The target is a tRNA (cytosine34-2′-O)-methyltransferase from Bastillevirus, or possibly one domain of it: MAGRDEIKNLTWQEAKEYMRRGKIVRHDSWSGYQNLWIMTGSEIAKQFSWGFGEMVGEPYIQDTYVYQDKKNRIHFGKKPPKSLRKDNDWIVCGTWTDKR

The starting binder is an antibody Fv: VH: QVQLVQSGPEVKKPGASVKVSCKASGYISIKSAISWVRQAPGQGLEWLGWIRPINGETNYAQKFQGRVTMTTDTSTSTASMELRSLRSDDTAVYYCARNVPEYDFFDDEGDLGRLDPWGQGTLVTVSS VL: DIQMTQSPVSLSASVGDRVTITCRASQSVDDDLNWYQQKPGRAPKLLIYYASNLQTGGPSRFSGRGSETEFSLTISSLQPEDFATYYCQQSWDPPYTFGQGTKLEIK

Computed backbone of the complex, before any changes:
Amino acid sequence: MAGRDEIKNLTWQEAKEYMRRGKIVRHDSWSGYQNLWIMTGSEIAKQFSWGFGEMVGEPYIQDTYVYQDKKNRIHFGKKPPKSLRKDNDWIVCGTWTDKR
Amino acid sequence: QVQLVQSGPEVKKPGASVKVSCKASGYISIKSAISWVRQAPGQGLEWLGWIRPINGETNYAQKFQGRVTMTTDTSTSTASMELRSLRSDDTAVYYCARNVPEYDFFDDEGDLGRLDPWGQGTLVTVSS
Amino acid sequence: DIQMTQSPVSLSASVGDRVTITCRASQSVDDDLNWYQQKPGRAPKLLIYYASNLQTGGPSRFSGRGSETEFSLTISSLQPEDFATYYCQQSWDPPYTFGQGTKLEIK
């Protein structure tokens, strides 16, 4: 958005709140193309197309962290290092939304 | 899987020292630590500190700094905790427990997390 | 030091009841919150880690919720073996402090 200051200097708690609202964050210390967001359980279930006819229903999947590293590999379910979670150097860098 | 077996009960007088040992059987990850936690009769749990067996690194709760020493002996897979200058309010069951390492998405961060498993506990009684 | 406060200190309940125990941290501990179950004369046993992850082999009737400063442990349908004392513990910053405990008794 033209004229708006970058959403930066976030604590980890604030960064998580933005991610829960569909934003993508990065840490200021990351020099490469690296992104972190939260993916809802319902969106994860859609990505795996779980719908066996004999299943008792869609499996429950918890919301999870999704990290994209410098080599464009996707890591699920792992947290940032605690050192990064204890500072205030998080930045909103994009939007990821569950569009159904 | 991993078991932690502690030394037997101790009875001490005020001013003395006590050393409790904790022997591990089974595999313990190189980045794990051994924590010590105590429980006075009828009371809750109190964390004393941890030691990392790989390098002897320790972290003591401030309340016990200066009175506690934690060591490991890798040849016997044994961690020990020594508490000095005992007082009657040091009467408690002392537990060892493994601090499970937390791995981040870089897979090389050695943060410590939950305590699992626990030793059976060692009663230390301090009475005049 | 981060203080952990549990509520209630004790409660009585019947087999089959749904029970919720709360834990509040004096400052944010992210989701680095563990729950332990302790029966009389025994060592504590890990039940929940990272606020919501059930330890392998734990009964599915136990669940944990929360983040930052407010957490809860819920038992959906009490069984006779669930009467024990429950402790929360933060593993965010040393010293890794525990709540004072919640004693769950048979009504």

The site centres on the target's Lys78–Lys79–Pro80–Pro81 loop and the helix after it, which carries Lys82, Arg85 and Lys86. Trp30 and Tyr67 flank the loop, and Trp12, Gln13 and Lys16 sit on another helix. The antibody approaches with CDR-H3 and its light-chain loops.

Binder residues are prefixed H: or L: and numbered sequentially along each chain, while unprefixed residues are the target's. Every structure and outcome here is a computational prediction, with no assay behind it. Each trial is compared with the baseline, the best design up to that point.

Trial 1 changes H:phenylalanine 105 to proline and H:aspartate 107 to threonine, both in CDR-H3, and the predicted grip is far looser. H:Phe105 normally lies against Trp30, Tyr67 and residues 78 to 81, with a backbone hydrogen bond to Lys79, while H:Asp107 forms a salt bridge with Lys78. The variant finds no reliable pose, and either swap could be responsible.

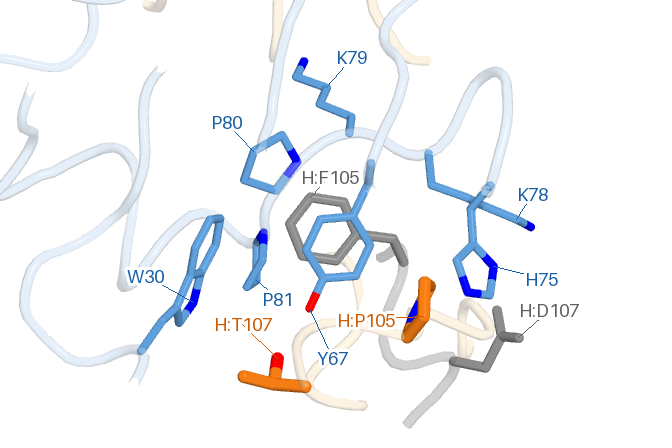
H:Phe105 to proline and H:Asp107 to threonine near Trp30, Tyr67 and Lys78, with old side chains gray, new ones orange and target residues blue. Dashes in these pictures mark polar contacts in a single prediction; the text goes by what most predictions agree on, which may be fewer bonds.

In trial 2, swapping H:aspartate 104 to asparagine and H:aspartate 111 to leucine leaves an equally good predicted binder. Asparagine rests on Pro81 as aspartate did. Leucine loses the hydrogen bond to the Lys82 backbone and only grazes that residue, though new contacts elsewhere, including H:Phe106 against Leu84, may compensate. The baseline stays.

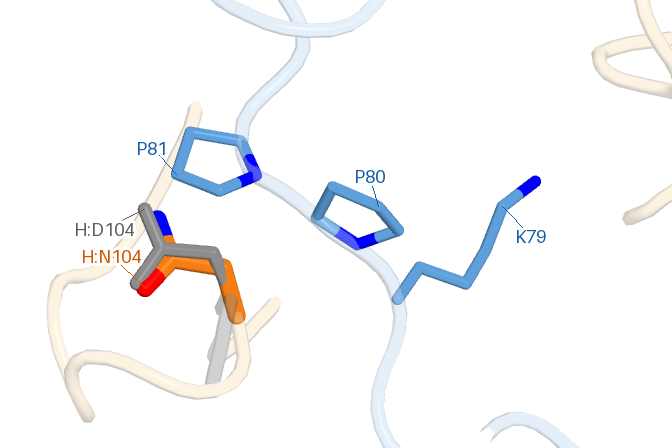
H:Asp104 to asparagine beside Lys79, Pro80 and Pro81.

Trial 3, H:aspartate 104 to isoleucine, gives a variant predicted to bind more strongly. Isoleucine reaches Lys79 as well as Pro81, and a hydrocarbon side chain probably suits the lysine stem and proline ring better than a carboxylate. Next door, H:Tyr103 gains contacts with Gly77 and Lys78 and a backbone hydrogen bond to Lys79. Despite lost salt bridges to Lys78 and Lys82, this becomes the baseline.

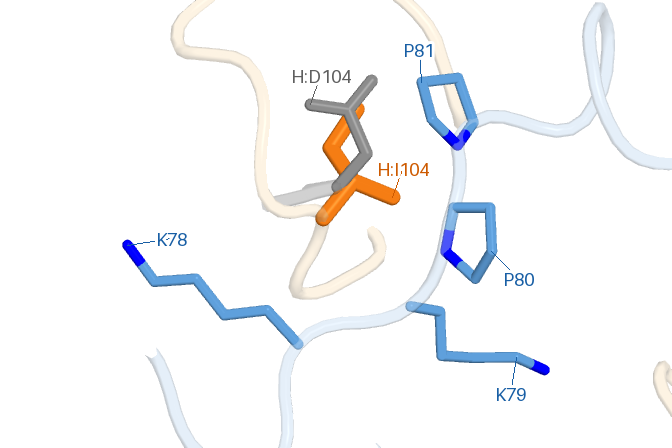
H:Asp104 to isoleucine alongside Lys79 and Pro81.

Once trial 4 changes H:aspartate 111 to tryptophan, the modelled grip is much looser and no dependable pose emerges. The aspartate sits against Lys82 and hydrogen-bonds to its backbone. Since leucine was tolerated here in trial 2, the indole's bulk is a likelier problem than the missing charge.

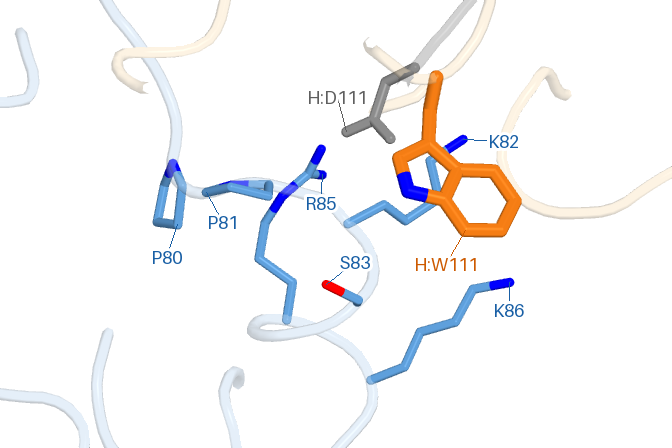
H:Asp111 to tryptophan near Pro81, Lys82 and Arg85.

Trial 5 swaps H:tyrosine 103 to aspartate and H:phenylalanine 106 to tyrosine, making a far stronger predicted binder. H:Tyr106 stays against Pro81 and Leu84 and adds a hydrogen bond to Trp30, as its new hydroxyl allows. H:Asp103 gives up Gly77 but keeps the Lys79 backbone bond and puts a negative charge beside Lys78. Nearby, H:Ile104 gains Pro80, H:Phe105 gains Leu84, and H:Glu109 hydrogen-bonds to Ser83. The two swaps share the credit, and both enter the baseline.

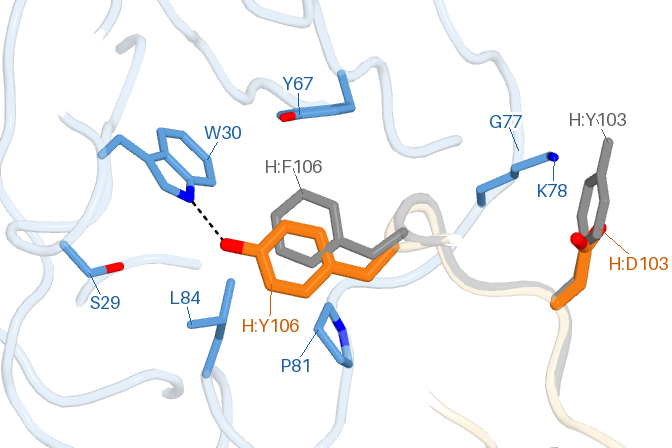
H:Phe106 to tyrosine and H:Tyr103 to aspartate among Trp30, Lys78, Pro81 and Leu84.

Trial 6, with H:isoleucine 104 to serine and H:phenylalanine 105 to isoleucine, is computed to bind far more weakly. Serine hardly reaches Pro81, and H:Ile105 meets only Tyr67, His75 and Lys78, losing Trp30, both prolines, Leu84 and the Lys79 backbone bond. The smaller side chains apparently cannot cover this nonpolar patch.

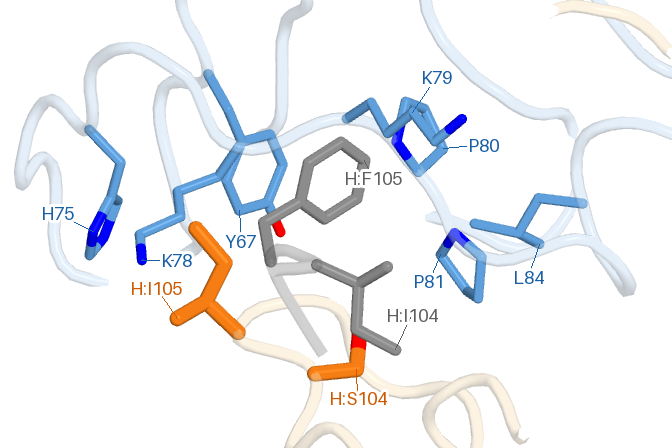
H:Phe105 to isoleucine and H:Ile104 to serine near Tyr67, Lys78 and Pro81.

With H:isoleucine 104 to leucine and H:tyrosine 106 to leucine in trial 7, the predicted grip loosens. H:Leu104 loses Pro80, while H:Leu106 keeps only Pro81, giving up Leu84 and the Trp30 hydrogen bond. Both remain hydrophobic, so shape or the missing hydroxyl probably matters.

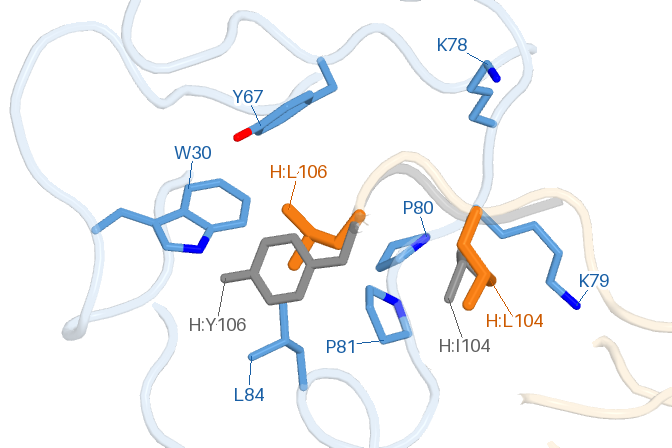
H:Tyr106 to leucine and H:Ile104 to leucine near Trp30, Pro81 and Leu84.

Trial 8 swaps L:asparagine 53 to glutamate in CDR-L2 and L:tyrosine 96 to histidine in CDR-L3, leaving predicted binding about level. Glutamate turns a glancing contact with Gln62 into a hydrogen bond, while histidine loses the tyrosine's faint touch on Lys82. Both changes look peripheral, and neither is kept.

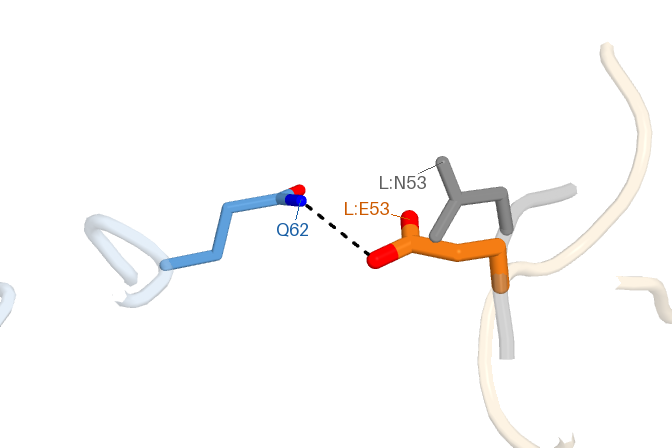
L:Asn53 to glutamate beside Gln62.

The trial 9 variant, H:aspartate 103 to tyrosine with L:tyrosine 96 to aspartate, is predicted to bind much more weakly. H:Tyr103 regains Gly77 and keeps the backbone bond, L:Asp96 makes no lasting target contact, and H:Ile104 slips off Pro80. These modest shifts hardly explain so large a drop. Removing the acid beside Lys78 may contribute, but so may placing a charge at L:96.

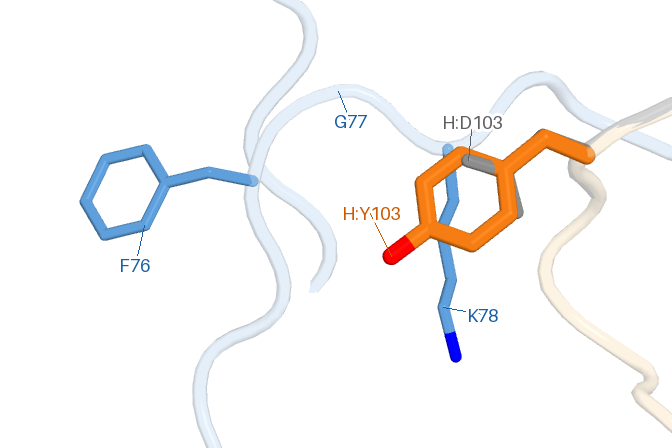
H:Asp103 to tyrosine beside Gly77 and Lys78.

Once trial 10 changes H:phenylalanine 105 to tyrosine, the expected grip is far looser. The ring abandons its broad seat and touches only His75 and Lys78, suggesting that the seat cannot accommodate a hydroxyl. H:Tyr106 moves against Trp30 and Tyr67, and H:Asp103 pairs with Lys78, but both backbone bonds to Lys79 disappear, along with the salt bridge from H:Glu102 to Arg85.

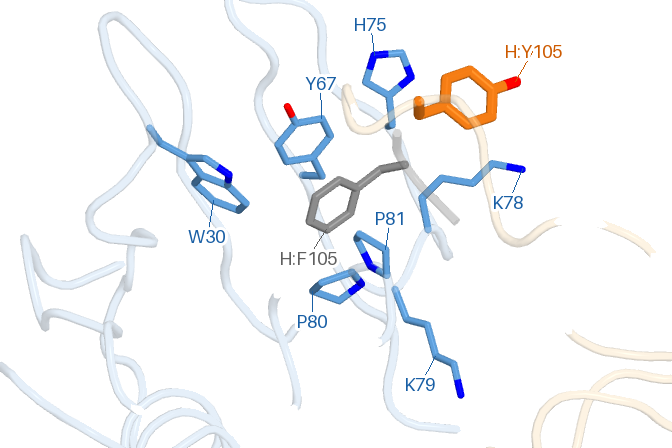
H:Phe105 to tyrosine among Trp30, Tyr67, His75 and Lys78.

In trial 11, swapping H:isoleucine 104 to serine alone yields a weaker predicted binder. Serine retains Pro81 but loses Lys79 and Pro80, again arguing for a larger, nonpolar side chain. The drop is smaller than in trial 6, so replacing H:Phe105 probably added to that loss.

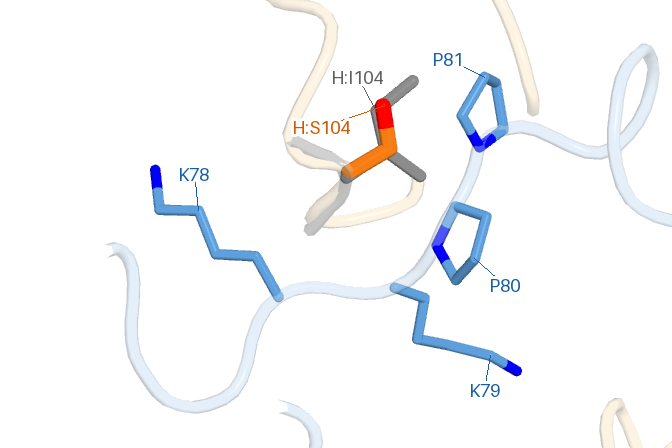
H:Ile104 to serine beside Lys79, Pro80 and Pro81.

Trial 12 changes H:glutamate 102 and H:aspartate 103 both to leucine, and the variant is modelled to bind far more weakly. H:Leu102 trades the Arg85 salt bridge for contact with Lys82, while H:Leu103 preserves the Lys78 contact and Lys79 backbone bond. Losing two acids against so basic a surface is a plausible cause.

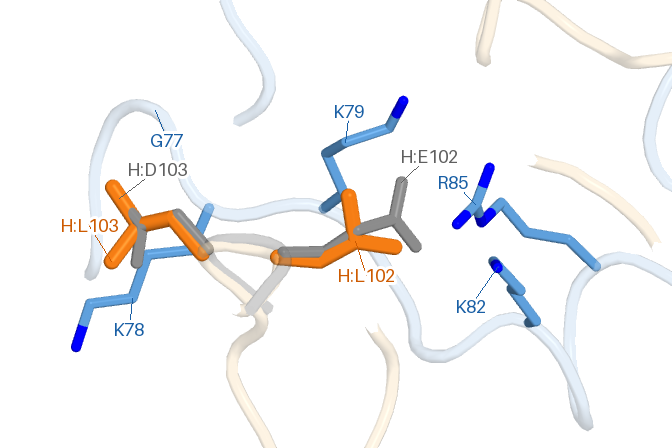
H:Asp103 and H:Glu102 to leucine near Lys78, Lys82 and Arg85.

After trial 13 changes H:phenylalanine 105 to proline and L:tyrosine 50 to aspartate, the predicted grip is about as tight as the baseline's. Proline touches only Tyr67, His75 and Lys78, and both Lys79 backbone bonds go. However, H:Tyr106 settles against Trp30 and Tyr67 and hydrogen-bonds to the Lys78 backbone, while L:Asp50 in CDR-L2 adds a salt bridge to Lys79. These gains may offset the lost ring, but neither swap is kept.

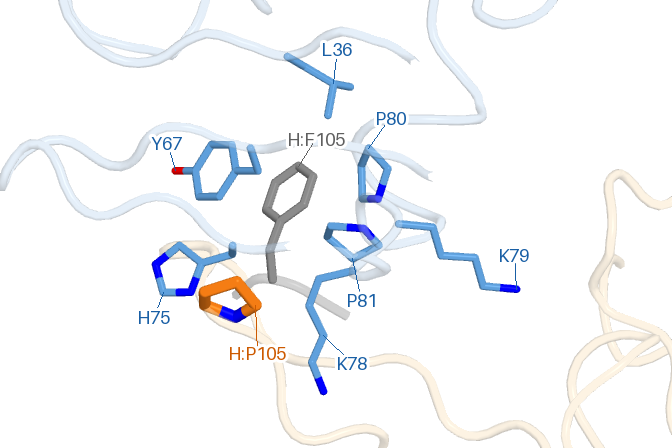
H:Phe105 to proline near Tyr67, His75 and Lys78.

In trial 14, swapping L:tyrosine 96 to phenylalanine gives an equally good predicted binder. Either ring merely brushes Lys82, so the hydroxyl seems dispensable. The baseline is unchanged.

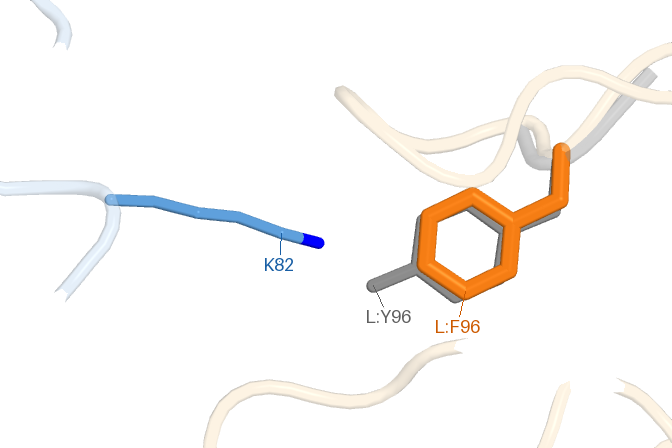
L:Tyr96 to phenylalanine near Lys82.

The trial 15 variant, H:glycine 110 to valine with L:tyrosine 50 to arginine, is computed to bind more strongly. The contacts do not readily explain why. Neither residue at H:110 holds the target, and arginine lies against Lys79 as tyrosine did, now bringing like charges together. Valine might restrict the loop's shape, and H:Asp111 does take over the Arg85 salt bridge from H:Glu102. Both swaps join the baseline.

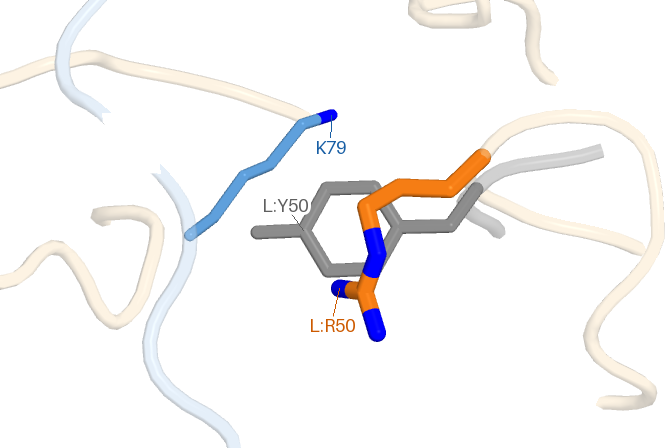
L:Tyr50 to arginine beside Lys79.

Once trial 16 changes H:leucine 112 to isoleucine and L:aspartate 30 to proline, the predicted grip is looser. In CDR-L1, L:Asp30 had hydrogen-bonded to Trp12 and paired with both Lys16 and Arg85, and proline does none of this. The salt bridges from L:Asp31 to Lys79 and from framework L:Glu68 to Lys16 also break. H:Ile112 loses the leucine's backbone bond to Lys82, so either swap could contribute.

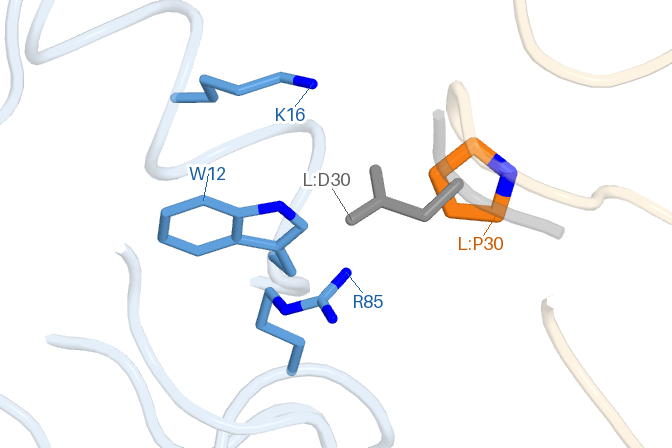
L:Asp30 to proline near Trp12, Lys16 and Arg85.

Trial 17 swaps L:aspartate 30 to glutamine and L:aspartate 31 to serine, leaving a far weaker predicted binder with no trustworthy pose. The aspartates had paired with Lys16, Arg85 and Lys79. Their replacements are polar but neutral, which suggests that this loop relies on charge.

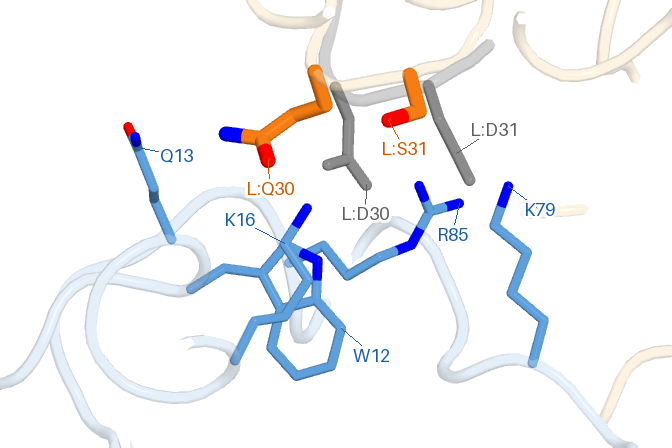
L:Asp30 to glutamine and L:Asp31 to serine, laid onto the baseline's pose near Lys16, Lys79 and Arg85.

The best design overall comes from trial 15 and carries H:Asp103, H:Ile104, H:Tyr106, H:Val110 and L:Arg50. It has a confidently modelled interface and is predicted to bind far more strongly than the starting antibody: VH: QVQLVQSGPEVKKPGASVKVSCKASGYISIKSAISWVRQAPGQGLEWLGWIRPINGETNYAQKFQGRVTMTTDTSTSTASMELRSLRSDDTAVYYCARNVPEDIFYDDEVDLGRLDPWGQGTLVTVSS VL: DIQMTQSPVSLSASVGDRVTITCRASQSVDDDLNWYQQKPGRAPKLLIYRASNLQTGGPSRFSGRGSETEFSLTISSLQPEDFATYYCQQSWDPPYTFGQGTKLEIK

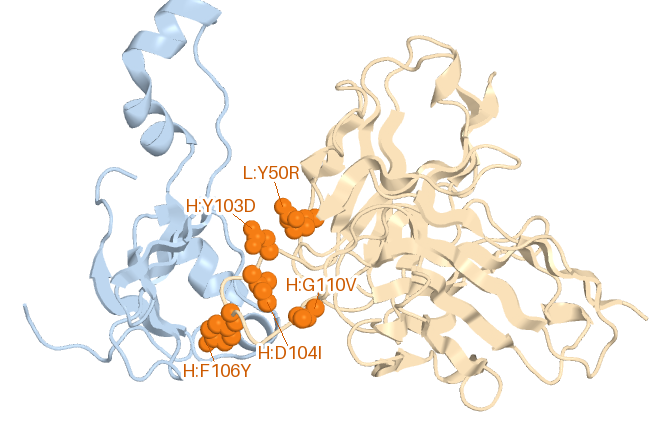
The whole final complex, with the target pale blue, the binder pale orange and side chains that differ from the start as orange spheres.

For this target, the predictions favor a nonpolar CDR-H3 centre surrounded by acids. The centre wants isoleucine at H:104 against Lys79 and Pro81, and phenylalanine at H:105 among Trp30, Tyr67, the prolines and Leu84. Tyrosine at H:106 offers both a ring and a hydrogen bond to Trp30. Backbone bonds from H:103 and H:105 to Lys79 hold the loop in register.

Around that centre, the models favor aspartate at H:103 for Lys78, and at L:30 and L:31 for Lys16, Arg85 and Lys79. H:Asp111, L:Asp32, L:Glu68 and L:Asp93 supply further salt bridges, and L:Trp92 lies along the basic helix, though the last four were never varied. H:Val110 and L:Arg50 are supported only as a pair.

The predictions argue against serine at H:104, tyrosine at H:105, tryptophan at H:111, and neutralizing the acid pairs at H:102–103 or L:30–31. Giving up H:Phe105 is tolerated only in the proline variant that also gains a salt bridge from L:Asp50.